# Nanobody substitutions at the interface with LYR motif-containing protein 2

The target was LYR motif-containing protein 2, from Protostomia: MSKLPKAALSLKQFMLRQEVLKLYREIFRTIRQVPDKHSQMELKAWARHDFETNRQQCDEVAIKMLIQHGRRSLTELKTSLQLSEVNGEKK

The starting binder was this nanobody, numbered sequentially along the chain: QVQLQESGGGLVQAGGSLRLSCAASGTTLGPIWSGWYRQAPGKEREFVATIRWLGSTEYADSVKGRFTISRDNAKNTVYLQMNSLKPEDTAVYYCAVRLINGGGKDYWGQGTQVTVSS

Here is the predicted structure of the unmutated complex.
Amino acid sequence: MSKLPKAALSLKQFMLRQEVLKLYREIFRTIRQVPDKHSQMELKAWARHDFETNRQQCDEVAIKMLIQHGRRSLTELKTSLQLSEVNGEKK
Amino acid sequence: QVQLQESGGGLVQAGGSLRLSCAASGTTLGPIWSGWYRQAPGKEREFVATIRWLGSTEYADSVKGRFTISRDNAKNTVYLQMNSLKPEDTAVYYCAVRLINGGGKDYWGQGTQVTVSS
Repeated sequence: MSKLPKAALSLKQFMLRQEVLKLYREIFRTIRQVPDKHSQMELKAWARHDFETNRQQCDEVAIKMLIQHGRRSLTELKTSLQLSEVNGEKK
Repeated sequence: QVQLQESGGGLVQAGGSLRLSCAASGTTLGPIWSGWYRQAPGKEREFVATIRWLGSTEYADSVKGRFTISRDNAKNTVYLQMNSLKPEDTAVYYCAVRLINGGGKDYWGQGTQVTVSS
């Protein structure tokens, strides 16, 4: 399948890219809450790789799907952090 | 307590297919990674496939194009679809995960036997 980048971003594409940036900022902020340093480092590396791989995407539908996937993944991470805090019962 | 249970192994003829499942209990899979390893008799355990939190995957060269790892978070389960099986795929297959609240520890299942006859 050939991916042909557009010569310039439309306003819709620009606004979607801003949503992606906000999502990744929230992802990295949430990763910093992971208590295990080794696990935090792995998550940061994979999130950085995912961001770099997906930033080349120009198709609006594909970008929207990536945002939905990222939001679902972020919710999973937040839920895991909440369960860890309950089980650990620490300050 | 976190427990992983593999299932779906068995005897299959060469060229056939099997789907392995790894169901987690005692935790919600929101894993840093989930993966599959295998160990043939008399050999060291080897990496087969992994799926990471954001969905990226990695495969051992020996299984690329034939095996597919996937995850169903609603069922708290990770899968390994094995197609075009060969006798050299015969092994005990182990599920493994790294959890956010696991203190950097990996969790392992007890394994499921896959036997591929020629």

All structures and outcomes described here were computed, and none was measured.

## The CDR2 and CDR1 contacts

The first variant changed the binder's leucine 54 to isoleucine, and predicted binding deteriorated. In the starting design, this CDR2 leucine lay against the target's Ala47 and Asp50, while its backbone hydrogen-bonded to the target's His69. The variant could not be placed on the target with confidence, so its contacts were unknown. Isoleucine branches closer to the backbone and may have fitted poorly here. The starting design remained the template, the best design so far and the basis for the next variant.

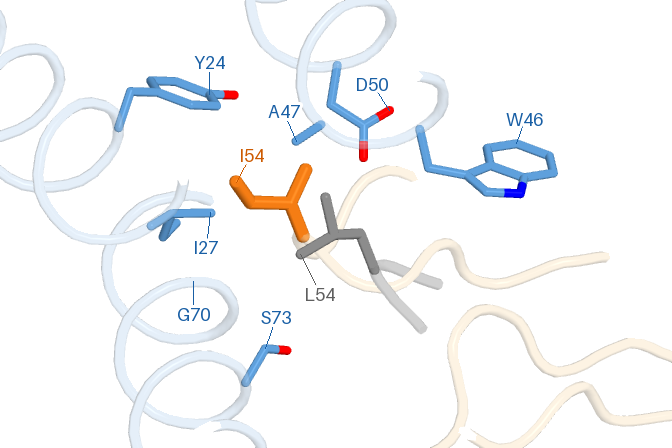
Leucine 54 to isoleucine, with the old side chain in gray, the new one in orange and target residues, including Ala47 and Asp50, in blue. Dashes in these pictures mark polar contacts in a single prediction; some don't hold up in repeat predictions, and the text doesn't count them.

Changing glycine 30 to leucine, in CDR1, increased predicted binding. Glycine had only grazed the target's Ser80. Leucine rested against the target's helical residues Glu76 and Leu77, and its backbone hydrogen-bonded to Ser80. The added nonpolar side chain probably covered surface that glycine had left open. This variant became the template.

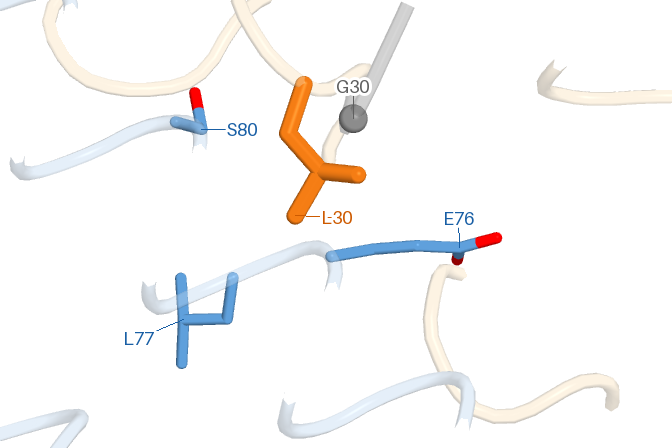
Glycine 30 to leucine, beside the target's Glu76, Leu77 and Ser80.

The binder bearing leucine 30 to serine was predicted to hold the target far less well than the template. No reliable model of the complex emerged. Serine is short and polar, so it presumably could not replace leucine's packing against the target's Glu76 and Leu77.

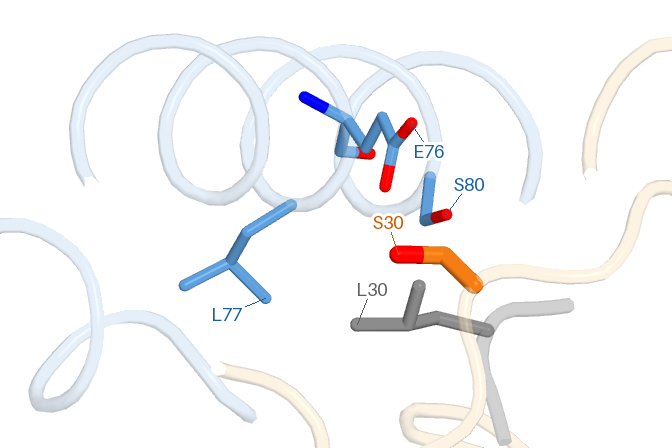
Leucine 30 to serine, with the target's Glu76, Leu77 and Ser80.

For leucine 30 to glutamine, computed affinity was lower than the template's. Glutamine still reached the target's Glu76 but lost the contact with Leu77 and the backbone hydrogen bond to Ser80. A new hydrogen bond from the binder's Ser56 to the target's Asp50 did not make up the difference. Length without nonpolar character seemed insufficient, and Leu30 stayed.

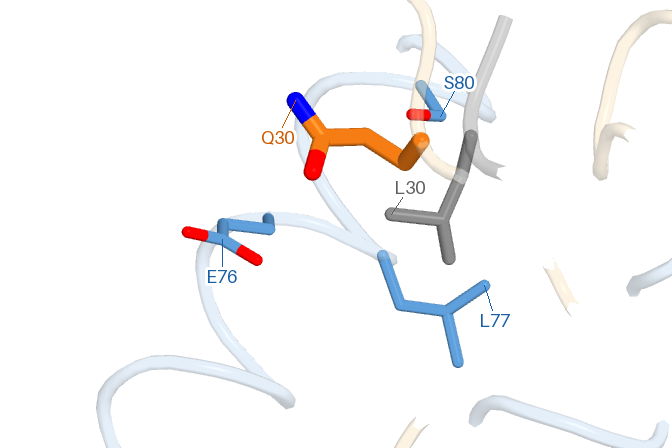
Leucine 30 to glutamine, near the target's Glu76, Leu77 and Ser80.

## The CDR3 contacts

After asparagine 101 was changed to histidine, predicted binding remained comparable. Asparagine had hydrogen-bonded to Ser84, in a target loop, whereas the histidine ring leaned on the target's Pro35 and Ser84. Trading a polar bond for packing appeared to be an even exchange, and the template was unchanged.

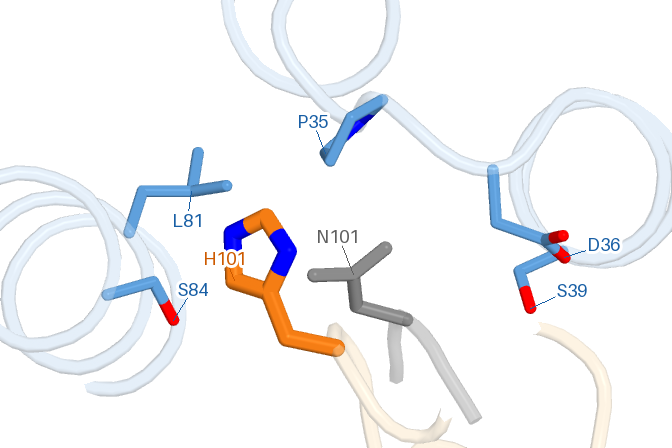
Asparagine 101 to histidine, among target residues including Pro35 and Ser84.

Changing isoleucine 100 to asparagine brought a large decrease in predicted binding. Isoleucine had nestled against the target's Val34 and Leu77, both nonpolar. The variant had no dependable placement, but a likely explanation was that an amide is costly to remove from water when its new neighbors offer little hydrogen bonding. Ile100 was retained.

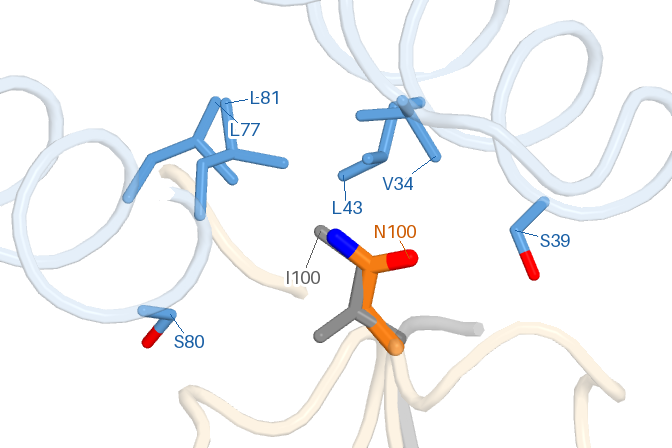
Isoleucine 100 to asparagine, with the target's Val34, Leu43 and Leu77.

With arginine 98 changed to methionine, the binder was expected to attach less well than the template. Arginine had formed a salt bridge with the target's Glu42, and uncharged methionine settled against the target's His38 instead. The binder's Trp33 also lost contact with the target's Trp46, although its Asn101 gained a hydrogen bond to the target backbone at Asp36. The new contacts apparently did not repay the losses, and Arg98 stayed.

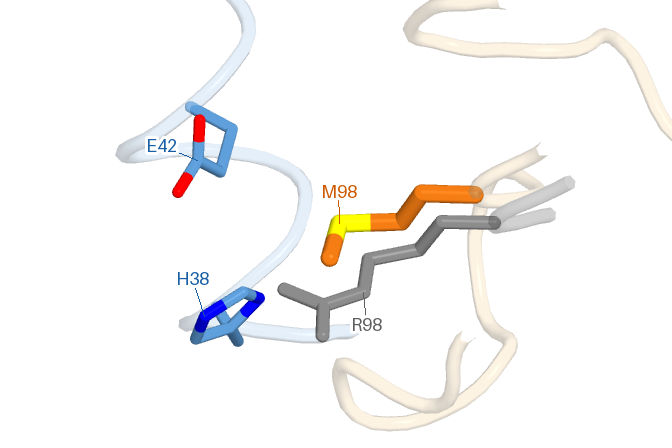
Arginine 98 to methionine, beside the target's His38 and Glu42.

## Side chains facing the target's helices

The variant with leucine 30 changed to isoleucine had a computed affinity similar to the template's. Isoleucine preserved both the packing against the target's Glu76 and Leu77 and the backbone hydrogen bond to Ser80. Unlike position 54, this site seemed to accept either branching pattern in a nonpolar side chain of this size. The template kept leucine.

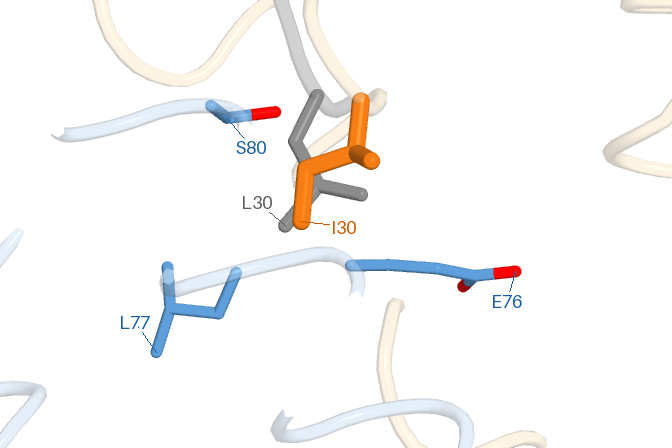
Leucine 30 to isoleucine, alongside the target's Glu76, Leu77 and Ser80.

Modelled binding deteriorated after tryptophan 53 was changed to valine. The large CDR2 ring had spanned the target's Ile27, Ile31, Leu43, Ser73 and Leu77 and hydrogen-bonded to the backbone of Ser73. Valine reached only Leu43, suggesting that it was too small for this broad, mostly nonpolar patch.

Other contacts shifted too. The binder's Trp33 left the target's Trp46, and its Leu54 lost the target's Asp50 and His69. New contacts from the binder's Ile32 and Asn101 to the target's Glu42 and Asp36, respectively, did not compensate. Trp53 was kept.

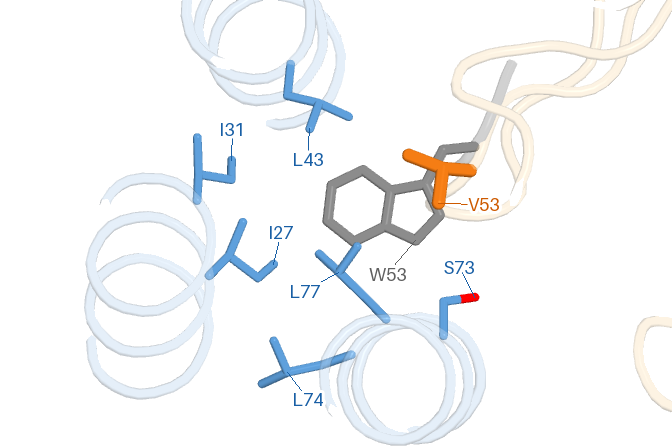
Tryptophan 53 to valine, among the target's Ile27, Ile31, Leu43, Ser73 and Leu77.

Changing arginine 98 to histidine decreased predicted binding. Histidine hydrogen-bonded to the target's Glu42 in place of the salt bridge, and the binder's Trp33 again parted from the target's Trp46. Histidine is shorter than arginine and mostly uncharged at neutral pH. Together with methionine, it suggested that a positive charge within reach of Glu42 mattered, and it was not adopted.

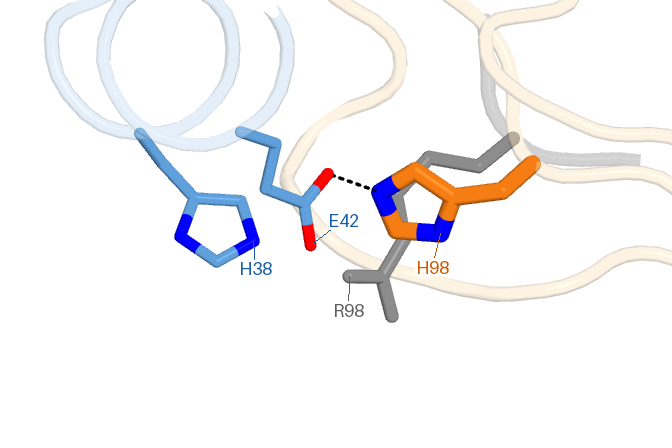
Arginine 98 to histidine, with the target's His38 and Glu42.

A binder combining serine 34 to alanine with isoleucine 100 to leucine was predicted to hold the target less well than the template. Ser34, in CDR1, had made no consistent target contact, while Ile100 had touched the target's Val34 and Leu77. The variant's binding geometry was uncertain, so contacts could not explain the result or single out either substitution. Both were dropped.

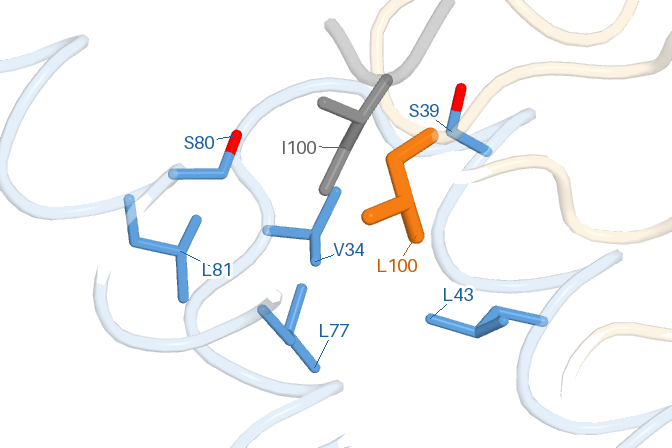
Isoleucine 100 to leucine, near the target's Val34, Leu43 and Leu77.

## Around the target's Ser80 and Ser84

For leucine 29 to phenylalanine together with leucine 30 to aspartate, computed affinity was lower than the template's. The binder's Leu29 had rested on the target's Ser84, and its Leu30 on the target's Glu76 and Leu77. No trustworthy arrangement was found for the variant. A negative aspartate near Glu76 was a plausible liability, but its effect could not be separated from that of phenylalanine. Neither was kept.

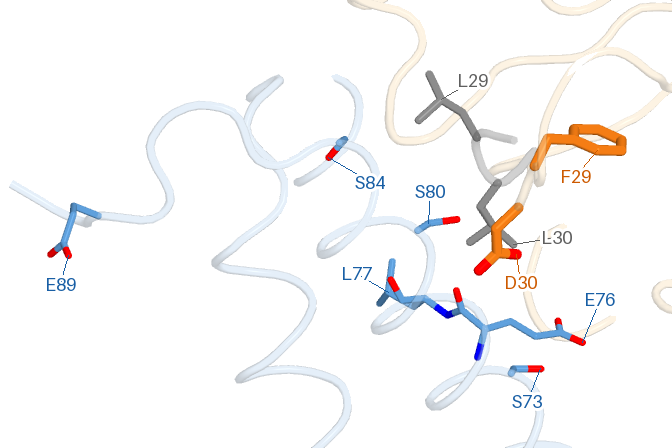
Leucine 29 to phenylalanine and leucine 30 to aspartate, with the target's Glu76, Leu77, Ser80 and Ser84.

Predicted binding remained comparable after leucine 29 was changed to serine. The packing against the target's Ser84 gave way to a faint touch on Ser80. That contact therefore seemed to contribute little, in contrast to those of neighboring position 30, where the same substitution had been very costly. The template stayed as it was.

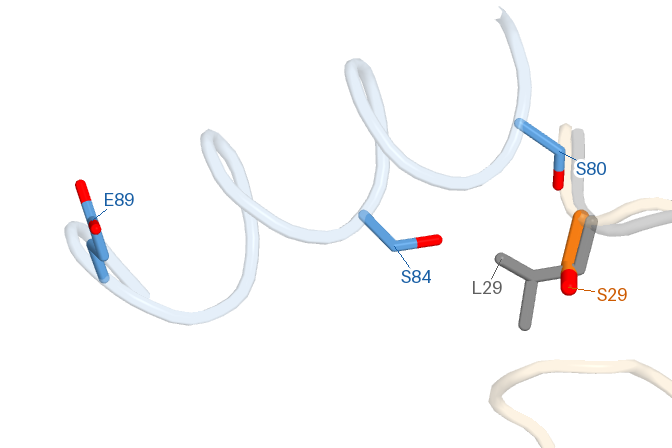
Leucine 29 to serine, beside the target's Ser80, Ser84 and Glu89.

Changing asparagine 101 to alanine increased predicted binding. This CDR3 position gave up its hydrogen bond to the target's Ser84 and set a methyl group against the target's Pro35. Histidine had also reached Pro35 without a gain, so that contact alone was not the explanation. A small side chain with no polar group to bury may simply have fitted more easily. Ala101 joined Leu30 in the template.

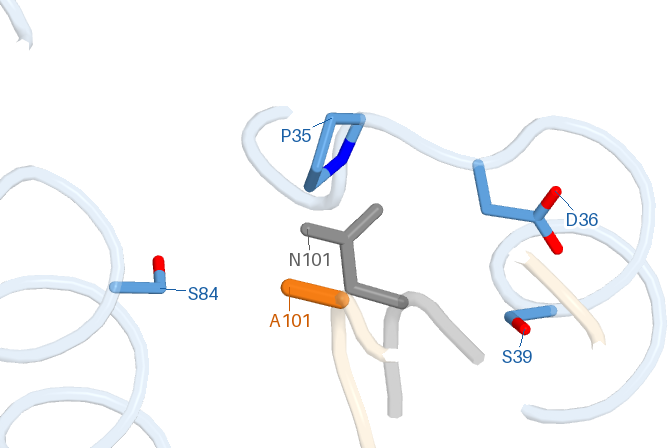
Asparagine 101 to alanine, with the target's Pro35, Asp36, Ser39 and Ser84.

## The target's Trp46 and the surrounding binder loops

The binder bearing leucine 29 to arginine and arginine 52 to serine was expected to attach better than the template. Arg29 only brushed the target's Ser80 and Ser84, where leucine had packed against Ser84. In CDR2, Ser52 kept the contact that arginine had made with the target's Trp46.

The binder's neighboring Trp53 now also touched Trp46, and its hydrogen bond to the target backbone moved from Ser73 to Leu43. The binder's Ile32 gained the target's Glu42, while its Leu54 and Ile100 lost the target's His69 and Val34, respectively. A smaller residue 52 may have let Trp53 settle differently, though this variant alone could not assign the credit. Both substitutions entered the template.

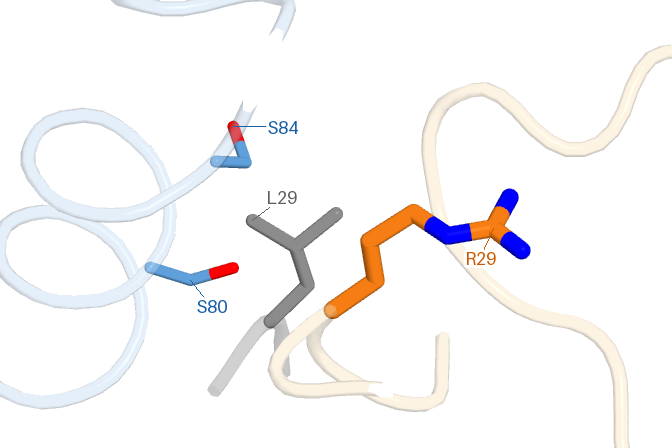
Leucine 29 to arginine, near the target's Ser80 and Ser84.

For serine 52 to arginine combined with leucine 54 to tyrosine, computed affinity was far lower than the template's. Tyrosine kept leucine's contacts with the target's Ala47 and Asp50 and added packing and hydrogen bonds at Trp46 and His69. The binder's Arg71 formed a salt bridge with the target's Glu76, and its Ile100 regained the target's Val34. Arg52 still touched Trp46, but the binder's Trp53 lost that contact and switched its hydrogen bond from the target's Leu43 back to Ser73. Extra contacts were thus no guarantee of improvement, and the pair was discarded.

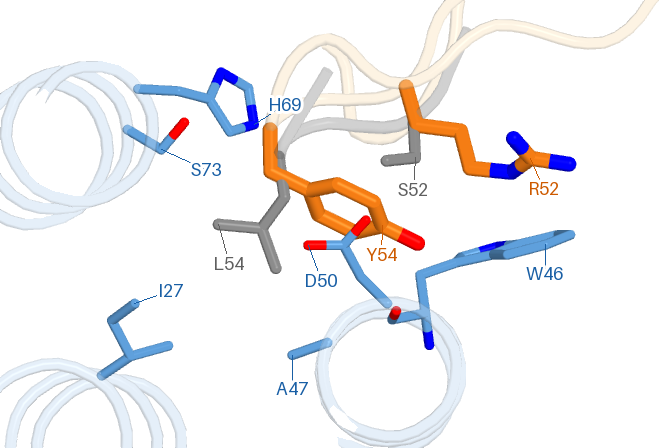
Serine 52 to arginine and leucine 54 to tyrosine, with the target's Trp46, Ala47, Asp50 and His69.

Modelled binding deteriorated sharply with leucine 30 to asparagine plus alanine 101 to leucine. Asn30 merely skimmed the target's Glu76 and Ser80, losing leucine's packing and backbone hydrogen bond. Leu101 touched the target's Pro35 and kept the backbone hydrogen bond to the target's Ser39 that alanine made in this template. Earlier polar substitutions at position 30 made asparagine the likelier cause, although bulk at 101 could have contributed. Neither was carried forward.

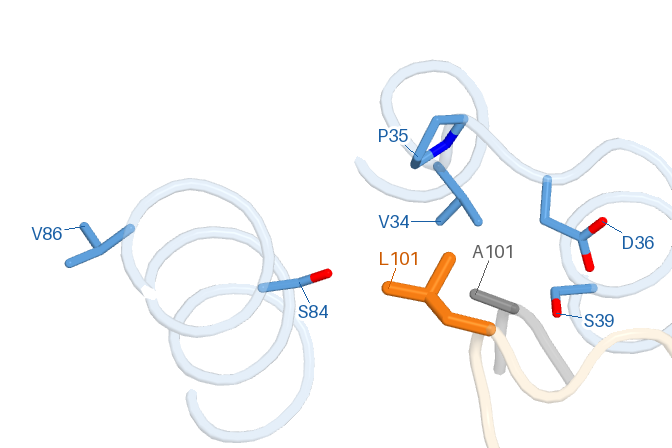
Alanine 101 to leucine, among target residues including Pro35, Ser39 and Ser84.

Changing serine 52 to arginine on its own produced a large decrease in predicted binding. Either residue touched the target's Trp46, but with arginine the binder's Trp53 lost both Trp46 and its hydrogen bond to the target's Leu43. The binder's Ile32 also lost the target's Glu42, while its Ile100 gained the target's Val34 and Leu77. This variant isolated the value of Ser52, which probably lay in leaving room for its neighbor. The template kept serine.

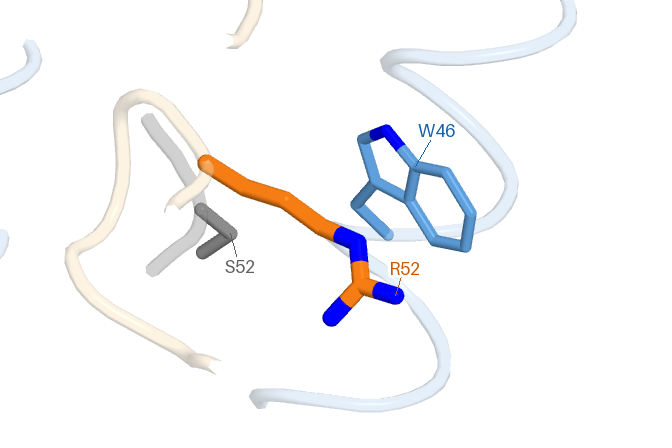
Serine 52 to arginine, beside the target's Trp46.

A binder pairing serine 52 to arginine with serine 56 to asparagine was predicted to hold the target far less well than the template. Asn56, in CDR2, preserved serine's hydrogen bond to the target's Asp50, and Arg52 still met the target's Trp46. However, the binder's Trp33 and Trp53 both lost Trp46, and the Trp53 hydrogen bond reverted from the target's Leu43 to Ser73. Arginine alone could have accounted for the drop, leaving the effect of asparagine unknown. The template was unchanged.

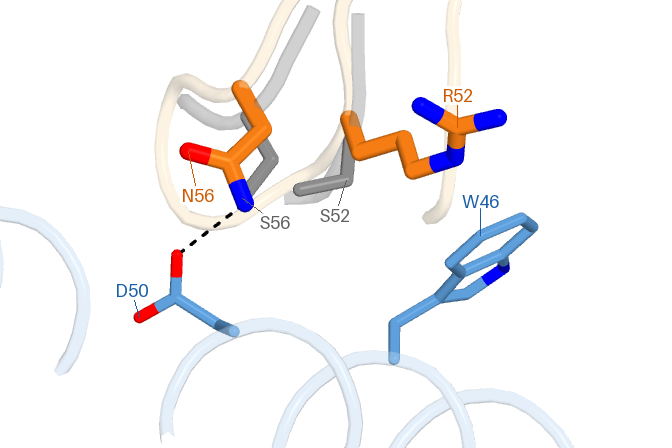
Serine 52 to arginine and serine 56 to asparagine, with the target's Trp46 and Asp50.

## The interface as a whole

The best design carried leucine 29 to arginine, glycine 30 to leucine, arginine 52 to serine and asparagine 101 to alanine. Its predicted binding was far better than that of the starting design, and its interface was modelled with moderate confidence.

Its sequence was: QVQLQESGGGLVQAGGSLRLSCAASGTTRLPIWSGWYRQAPGKEREFVATISWLGSTEYADSVKGRFTISRDNAKNTVYLQMNSLKPEDTAVYYCAVRLIAGGGKDYWGQGTQVTVSS

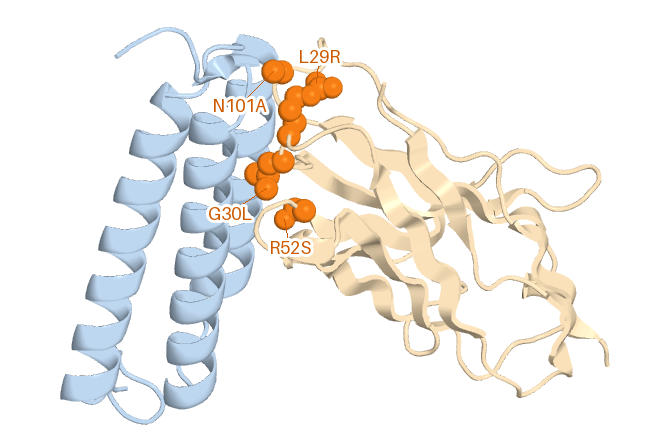
The whole final complex, with the target in pale blue, the binder in pale orange and the side chains that differ from the start as orange spheres.

The predictions favored a binder that laid nonpolar side chains across the target's helices: leucine or isoleucine at 30 against the target's Glu76 and Leu77, tryptophan at 53 over the patch around the target's Ile27, Ile31 and Leu43, leucine at 54, and isoleucine at 100. They also favored arginine at 98 to pair with the target's Glu42. Small residues did best at two sites, with serine at 52 beside the target's Trp46 and alanine at 101 near the target's Pro35 and Ser39. Position 29 appeared more permissive, and arginine there had no demonstrated benefit of its own.

The choices to avoid, according to the same predictions, were polar residues at 30 or 100, a much smaller side chain at 53, isoleucine at 54, loss of the positive charge at 98, and arginine at 52.